# Tuning a nanobody against FhuF

The target is the siderophore-iron reductase FhuF from Bacillaceae.

Target sequence: MSRVSLTAEETEMLRSFRFLTERPEECELISASQLINGVGMEAFIQKYSGKIGSEDKKVLSSLLLKRYAFAAVISLFSFSVFNKRLNVSPDNVFLADGEKNGLWMPGFYFQDQDASEVIDRESEREEVAKEVFRDHVFPLIETAKKAGNISDLITWENVAIYLFWVYEVLIHQEELGHARERMEEDFRWLLKESNAALFGPYQKNPLGRFHSEKQFVAEQDSVLRVRKTCCFSYKLRGGEALRCSTCPQTCNVKQRKGVR

Starting nanobody, numbered sequentially rather than by an antibody scheme: QVQLQESGGGLVQAGGSLRLSCAGSGRTDSIEIMAWFRQAPGKEREFVSSINTLDGSVVYRDSVKGRFTIARDNAANAVYLQMNSLKPEDTAVYYCAARDMLDYTIYWGQGTQVTVSS

Predicted structure:
Amino acid sequence: MSRVSLTAEETEMLRSFRFLTERPEECELISASQLINGVGMEAFIQKYSGKIGSEDKKVLSSLLLKRYAFAAVISLFSFSVFNKRLNVSPDNVFLADGEKNGLWMPGFYFQDQDASEVIDRESEREEVAKEVFRDHVFPLIETAKKAGNISDLITWENVAIYLFWVYEVLIHQEELGHARERMEEDFRWLLKESNAALFGPYQKNPLGRFHSEKQFVAEQDSVLRVRKTCCFSYKLRGGEALRCSTCPQTCNVKQRKGVR
Amino acid sequence: QVQLQESGGGLVQAGGSLRLSCAGSGRTDSIEIMAWFRQAPGKEREFVSSINTLDGSVVYRDSVKGRFTIARDNAANAVYLQMNSLKPEDTAVYYCAARDMLDYTIYWGQGTQVTVSS
């Protein structure tokens, strides 16, 4: 038997991704199983439009995927950094309603928070990718696409941006040095075109198509990866304080009142 | 958590240039957006420019486009605003801002004065 608990340190690291260690007492939990159901996704969008900050279903679906990307982050981070597998099944994952600075910021509650230790990394890595993407994120993207009339290019890029952040930026934190080589290996593997089927019925890896070569941008004196699609964040109430800088549309932004 | 410190403001003649700097300290790894805002006396604070730290894209207020350039130095953990062809209407206190991608906390600097004389 390979069941193991996350340590206090591991749990604290996951909290930064809005992982909840306790069942919240006074907020509604939204099952991931409901969201991968088309009727359930429609009901969610109708019920939560005010909290998310828009009445536009396309905007709501896009934002949901930006927030939901961290369910994948939690699971993949645990696999790469802790060498532990969380139960990422849709029937084990719940969104806990939450708000920060007027923006909808759900927490993630895993009902069973026990993990399993990874023994055979090659075979288990393939299983984790299927569980996270093909069996969870992909079905959710499919229902969000239908409910929001939004392309899967937009939804996948909303997920990809945060995965790239974990494996290309966060990886350099001092406390992750012990796992850095493993994180690099896992990320390179995850992006292989031969792994496209682990994400859904794809011939081309949906993450790989957004992993363009970084380009030197002279105006920014930086080597960067440019986003290909609009995330629609500029249409959010509250989002007007700081805009999504990758949106192709020019923004007329009213600042939030007051400076702290 | 995150502290922002601006520098580089001052007095300049119309048509001149200034370069503002904003140094970030603390836990900056989750800062997705860094931005410049400005506030003239008696007016509301307004957006000037932003840069996305994950993909490097930039946004400019229309009135500064082509004159101002935002840049980031990852090694120095800093963001810059190069201001060229300055006009008296650019006179304001300029604020650096940063937004955390995980909880959307917004951090502000104390501001640096820019004065453009005619």
């Amino acid at each position: 038997m390979s069941r193991v608990s996350l340590t206090a340190e591991e749990t604290e690291m996951l909290r930064s991704f809005r992982f909840l260690t306790e069942r919240p007492e006074e907020c509604e939990l939204i099952s991931a199983s409901q969201l991968i159901n088309g009727v359930g996704m429609e009901a969610f969008i109708q019920k939560y439009s005010g909290k998310i900050g828009s009445e536009d279903k396309k905007v709501l679906s896009s934002l949901l995927l930006k927030r939901y990307a961290f369910a994948a982050v939690i699971s993949l981070f645990s696999f790469s950094v802790f060498n532990k597998r969380l139960n990422v099944s849709p029937d084990n994952v719940f969104l806990a309603d939450g708000e920060k600075n007027g923006l909808w910021m759900p927490g993630f509650y895993f009902q069973d928070q026990d993990a399993s230790e990874v023994i055979d990394r090659e075979s288990e890595r393939e299983e984790v990718a299927k569980e996270v993407f093909r069996d969870h994120v992909f079905p959710l993207i499919e229902t969000a696409k239908k409910a929001g009339n939004i392309s899967d290019l937009i939804t996948w890029e909303n997920v990809a941006i945060y995965l790239f952040w974990v494996y290309e930026v966060l990886i350099h934190q001092e406390e992750l040095g012990h796992a850095r080589e493993r994180m690099e290996e896992d990320f390179r593997w995850l992006l292989k075109e031969s792994n496209a089927a682990l994400f859904g019925p794809y011939q081309k890896n949906p993450l790989g198509r957004f992993h363009s070569e970084k380009q030197f941008v002279a105006e920014q004196d930086s080597v960067l990866r440019v986003r290909k699609t609009c995330c629609f964040s500029y249409k959010l109430r509250g989002g007007e304080a700081l805009r999504c800088s990758t949106c192709p549309q020019t923004c007329n932004v009213k600042q939030r009142k007051g400076v702290r | 958590q995150v502290q922002l410190q601006e520098s580089g403001g001052g007095l300049v003649q119309a048509g001149g240039s200034l370069r503002l700097s904003c140094a970030g300290s603390g836990r900056t790894d989750s800062i997705e957006i860094m931005a410049w805002f400005r506030q003239a006396p008696g007016k509301e604070r307004e957006f000037v420019s932003s840069i996305n730290t994950l993909d490097g894209s930039v946004v400019y207020r229309d009135s500064v486009k082509g004159r101002f350039t935002i840049a980031r130095d990852n090694a120095a953990n800093a963001v810059y605003l190069q201001m060229n062809s300055l006009k008296p209407e650019d006179t304001a206190v300029y604020y650096c801002a940063a937004r955390d991608m995980l909880d959307y906390t917004i951090y502000w600097g104390q501001g640096t004065q820019v004065t453009v004389s005619s």

All structures and binding effects here are predictions from computer-modelled interfaces, not measurements.

## 1. S30W and I33Y

Q: What happens when the binder's CDR1 takes two aromatic residues, S30W and I33Y?

A: The variant underperforms in silico, so the starting design remains the running best. Originally, binder S30 rests against target W165, and binder I33 against target L242. The variant cannot be placed reliably, so its contacts offer no explanation.

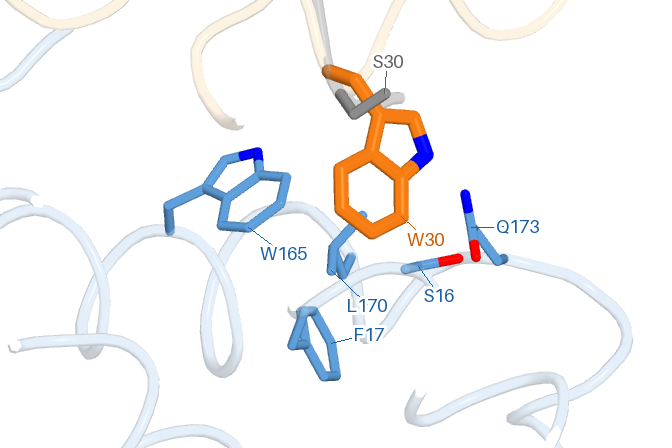
Binder S30W near target W165, L170 and Q173, with the old side chain gray, the new one orange and target residues blue. The close-ups each come from a single predicted structure, whose polar contacts are dashed; the text follows the consensus of the predictions, so the two can differ.

## 2. D55T

Q: Does removing a CDR2 charge with D55T matter?

A: Predicted affinity is about the same, and the substitution is not kept. Binder D55 lies against target V226 and T246, whereas threonine only grazes target E157, I161 and L224 in a shifted pose. The charge appears dispensable here.

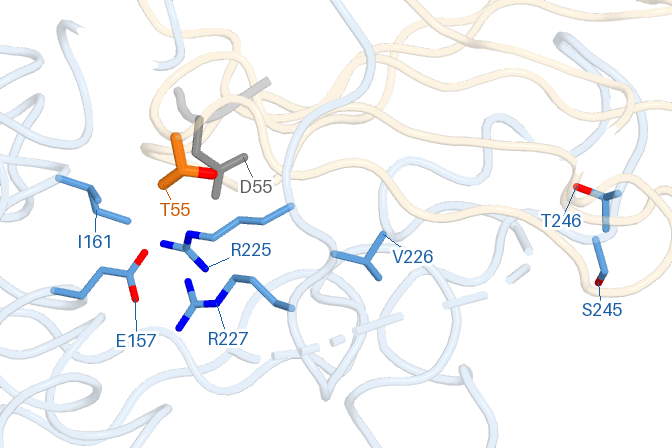
Binder D55T with target E157, I161, V226 and T246.

## 3. V58S and L102Q

Q: How do two polar substitutions fare, V58S in CDR2 and L102Q in CDR3?

A: The calculation strongly disfavors them, and both are dropped. Binder V58 normally touches target Q220, while binder L102 nestles among target S16, F17, F70 and W165. Disturbing that packing may be costly, but the variant has no dependable pose and neither substitution is isolated.

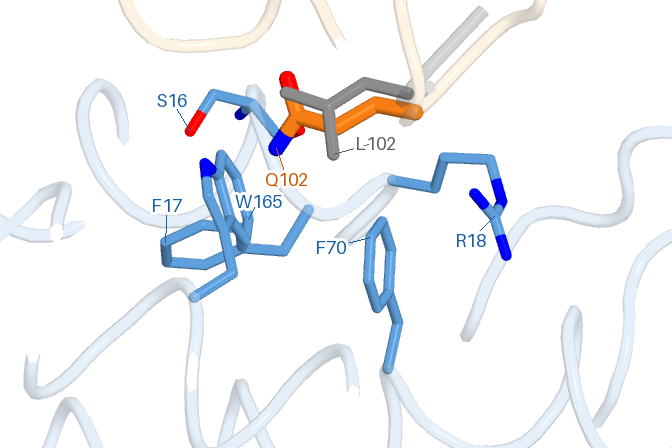
Binder L102Q with target S16, F17, F70 and W165.

## 4. G56Y and S57K

Q: What comes of enlarging two CDR2 neighbors with G56Y and S57K?

A: The variant roughly ties with the running best in silico and is set aside. Hydrogen bonds from these positions to target Q220, S245 and T246 disappear as the binder moves. Instead, binder Y56 meets target L224 and binder K57 meets target R227, perhaps an even trade.

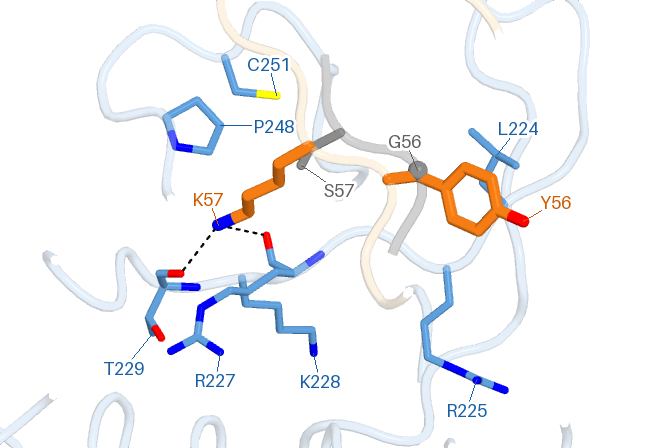
Binder G56Y and S57K with target L224, R225 and R227.

## 5. S30W

Q: What does S30W do alone in the starting design?

A: It is expected to reduce affinity, so serine stays. The small CDR1 side chain sits against target W165, while the tryptophan variant yields no trustworthy pose. S30W could therefore account for the result of variant 1, though the structural cause is unclear.

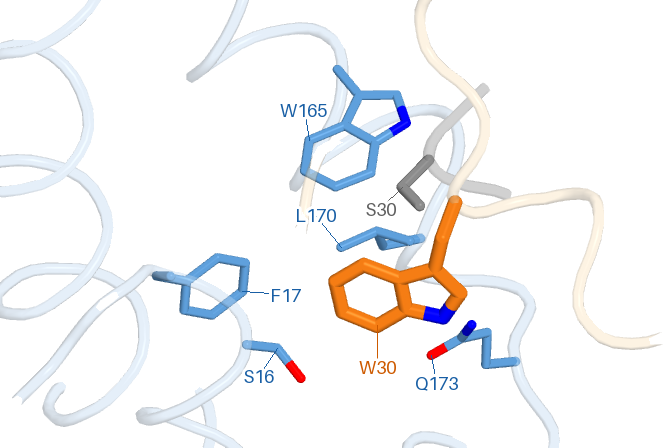
Binder S30W with target S16, F17, W165 and L170.

## 6. N52L and V58A

Q: How does CDR2 respond to N52L with V58A?

A: This pair is disfavored by the calculation and discarded. In the running best, the backbone of binder N52 hydrogen-bonds to target S245, and binder V58 contacts target Q220. The variant's placement is too uncertain to show what changes.

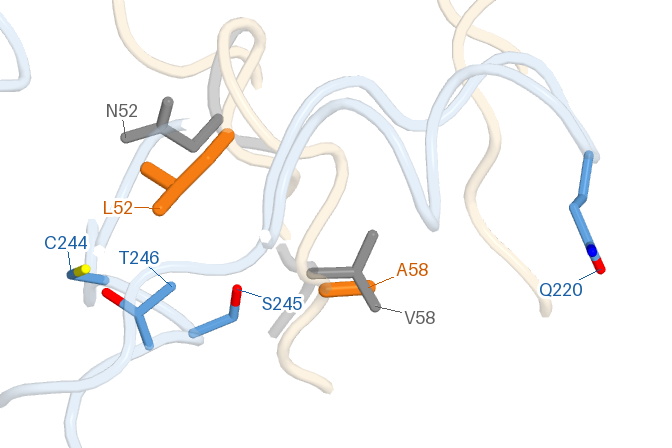
Binder N52L and V58A with target Q220 and S245.

## 7. D29A and I33Y

Q: What follows from combining D29A and I33Y in CDR1?

A: The variant outperforms the starting design in silico and becomes the running best. Binder A29 keeps the backbone hydrogen bond to target W165 but loses aspartate's contacts with target Q173. Binder Y33 covers target L242, as isoleucine does. Elsewhere, binder F47 and V59 gain packing against target R243, and binder Y104 bonds to target E240, while binder S57 loses hydrogen bonds. A broader hold on the target's E240–R243 loop may explain the gain, which cannot be assigned to either substitution alone.

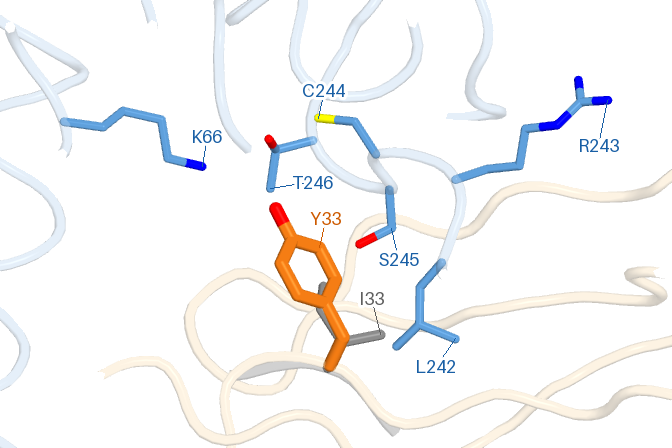
Binder I33Y with target K66, L242 and R243.

## 8. S57T and R99Y

Q: What is the effect of S57T in CDR2 with R99Y in CDR3?

A: Affinity is expected to fall, and neither is retained. Binder S57 now has no stable target contact, but binder R99 hydrogen-bonds to the backbone of target G239 and lies along target E240 and L242. Losing a long, positive hydrogen-bond donor is the likelier cause, although no reliable pose or single substitution confirms it.

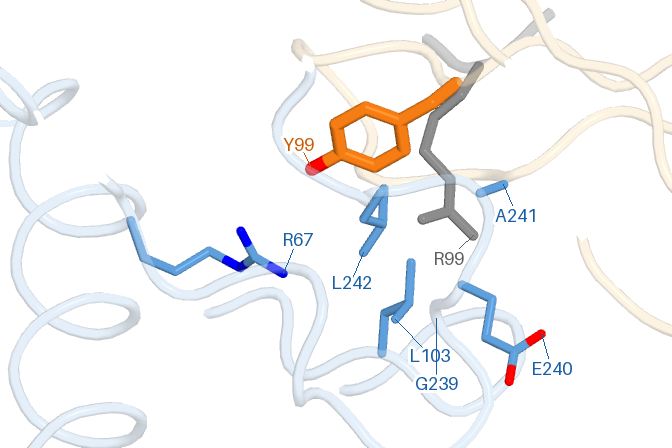
Binder R99Y with target G239, E240 and L242.

## 9. S30W

Q: How does S30W fare with A29 and Y33 in the binder?

A: Now the calculation favors it, and it joins the running best. Serine only brushes target W165 in this background, whereas tryptophan spreads across target W165, L170 and Q173. The indole plausibly buries this largely hydrophobic patch, even as binder L102 loses contact with target F70 and W165. The contrast with variant 5 shows that a substitution's predicted value can depend on its neighbors.

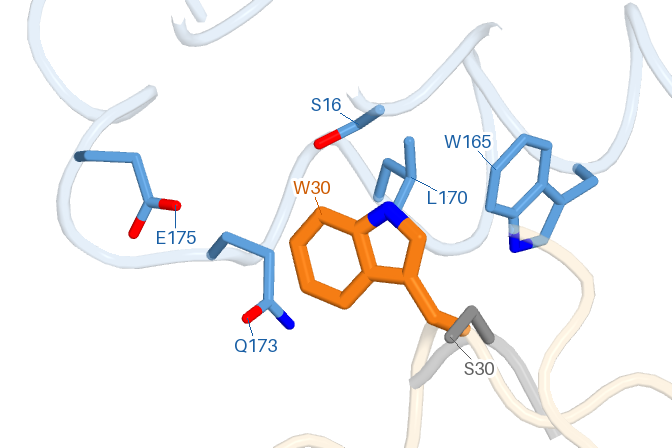
Binder S30W with target W165, L170 and Q173.

## 10. L102T and Y104G

Q: What happens when two CDR3 side chains shrink through L102T and Y104G?

A: The pair is expected to enhance affinity greatly, and both are carried forward. Binder T102 keeps leucine's contact with target S16, adds a hydrogen bond to that residue's backbone, and bonds through its own backbone to target R18. Binder G104 gives up tyrosine's hydrogen bonds to target R67, N101 and E240 and most of its packing. The pose changes, and binder M101 also gains a backbone bond to target R18. Removing the ring may let CDR3 settle against these polar partners, but the two contributions cannot be separated.

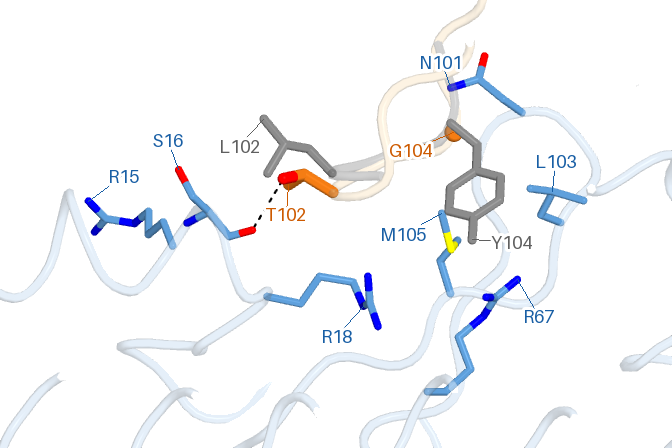
Binder L102T and Y104G with target S16, R18, R67 and N101.

## 11. W30D and V58Y

Q: What results from W30D in CDR1 with V58Y in CDR2?

A: The variant underperforms in silico, leaving the running best unchanged. Binder W30 presses against target S16, W165 and L170, but aspartate scarcely reaches the last two. Binder Y58 adds only glancing contacts where valine has no steady ones, and the pose moves. A short, charged group probably suits the hydrophobic patch poorly, though V58Y may contribute.

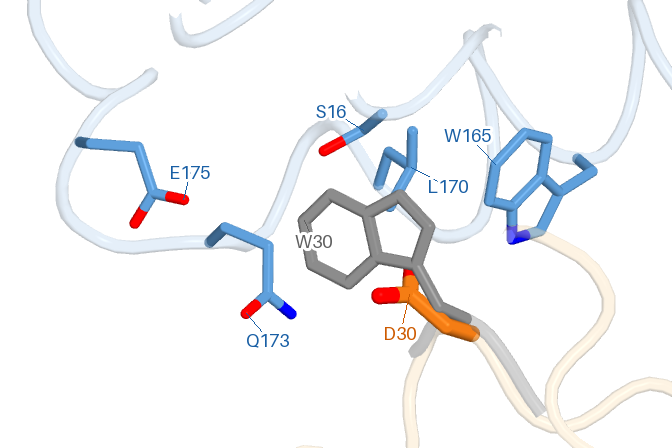
Binder W30D with target S16, W165 and L170.

## 12. M101I and D103Y

Q: How do M101I and D103Y in CDR3 affect the design?

A: Favored by the calculation, both enter the running best. Binder I101 occupies methionine's site among target F70, Y162 and W165, without the backbone bond to target R18. Binder Y103 preserves a backbone bond to target N101 and adds packing against target R18 and K100. Aromatic rings suit such long, positive side chains, a possible source of the pair's gain.

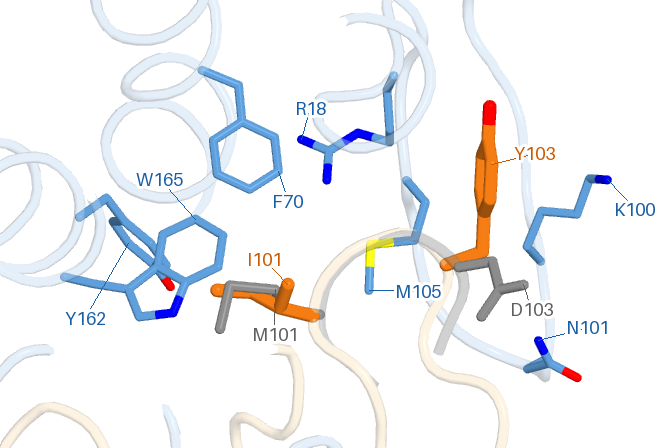
Binder M101I and D103Y with target R18, F70, K100, Y162 and W165.

## 13. E32Y and Y103L

Q: What does E32Y in CDR1 do alongside Y103L in CDR3?

A: A large reduction in affinity is expected, and neither is kept. Binder E32 forms a salt bridge with target K66 and a hydrogen bond with target Y162, despite lying near the like-charged target E240. Tyrosine there finds no lasting partner. Meanwhile, leucine at binder position 103 merely skims target K100 and M105 in an altered pose. Either loss, or both, could be responsible.

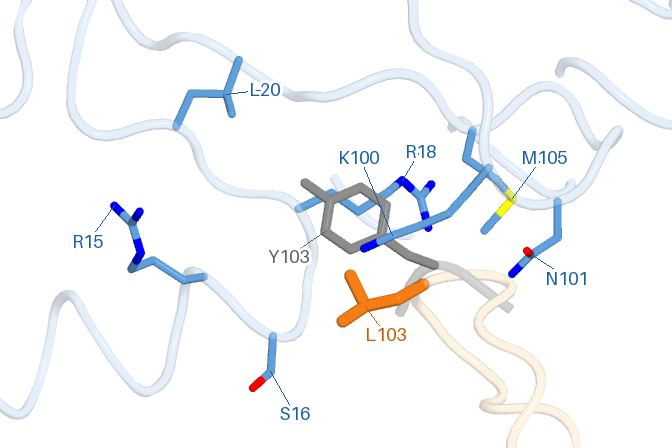
Binder Y103L with target R18, K100 and M105.

## 14. Y103E

Q: How does an acidic residue, introduced by Y103E, compare with the CDR3 tyrosine?

A: The calculation disfavors it, so tyrosine stays. Binder E103 forms a salt bridge with target K100 and keeps the backbone bond to target N101, but no longer lies against target R18. The ring's broad contact seems worth more than the charge pair, perhaps because glutamate is costly to remove from water.

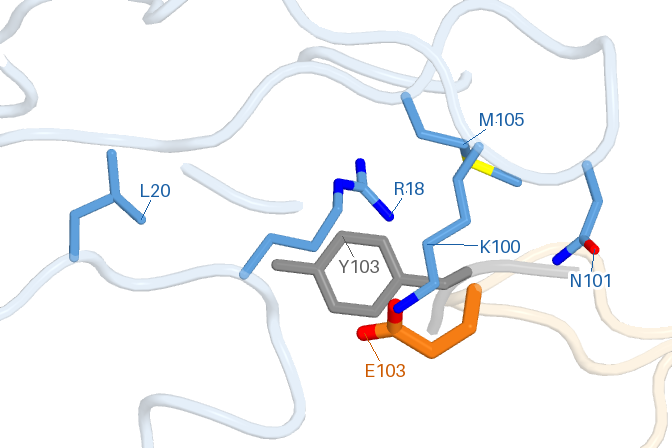
Binder Y103E with target R18, K100 and N101.

## 15. R27H and T102R

Q: What is the outcome of R27H in CDR1 with T102R in CDR3?

A: Together they underperform in silico and are dropped. Binder R27 and T102 each hydrogen-bond to target S16, and both bonds vanish, although binder R102 still touches that serine. Binder Y103 also loses its packing against target R18 and K100. These losses apparently outweigh new contacts from binder Y33 to target K66 and L242.

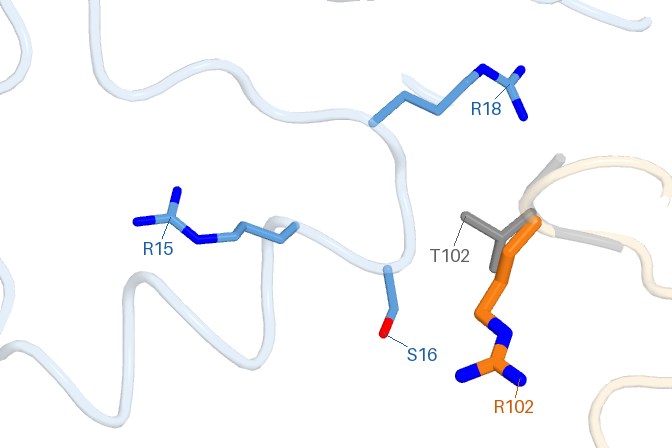
Binder T102R with target R15, S16 and R18.

## 16. I101V

Q: Does trimming a CDR3 side chain with I101V change anything?

A: The calculation shows no clear preference, and isoleucine stays. Both side chains contact target F70, Y162 and W165, suggesting that this aromatic site tolerates a slightly smaller hydrophobic group.

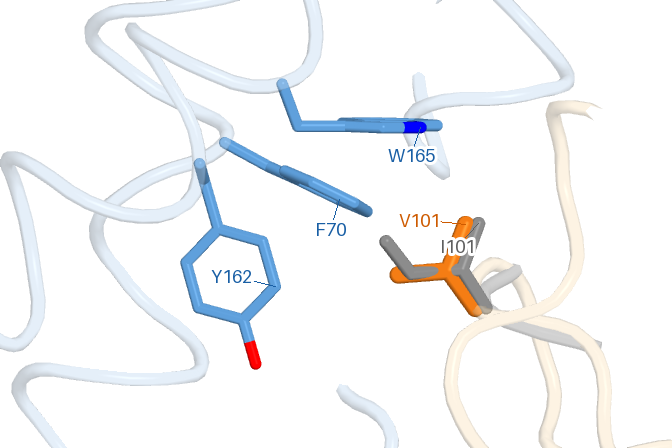
Binder I101V with target F70, Y162 and W165.

## What FhuF wants from a binder

The overall best is variant 12, which far outperforms the starting design in silico. It carries D29A, S30W, I33Y, M101I, L102T, D103Y and Y104G.

Final sequence: QVQLQESGGGLVQAGGSLRLSCAGSGRTAWIEYMAWFRQAPGKEREFVSSINTLDGSVVYRDSVKGRFTIARDNAANAVYLQMNSLKPEDTAVYYCAARDITYGTIYWGQGTQVTVSS

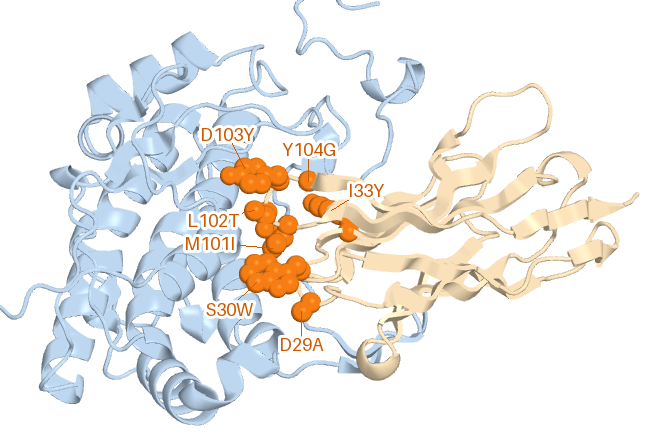
The final complex, with the target pale blue, the binder pale orange and side chains that differ from the start as orange spheres.

The predictions favor hydrophobic cover around target W165. At binder position 101, isoleucine or valine serves. At binder position 30, tryptophan is favored once A29 and Y33 are present.

Around that center, they favor specific polar and aromatic partners. Binder R27 and T102 hydrogen-bond to target S16, with the threonine favored in combination with glycine at 104. Binder Y103 lays a ring against target R18 and K100, and acidic binder E32 pairs with target K66. Binder Y33, F47 and R99 hold the target's G239–R243 loop. CDR2 and the nearby framework add contacts around target Q220, though none of the variants altering CDR2 is predicted to enhance affinity.

The calculations argue against glutamate at binder position 103, even with its salt bridge. Less certainly, since the evidence comes from paired substitutions, they also argue against aspartate at 30, tyrosine at 32 or 99, histidine at 27, and glutamine or arginine at 102.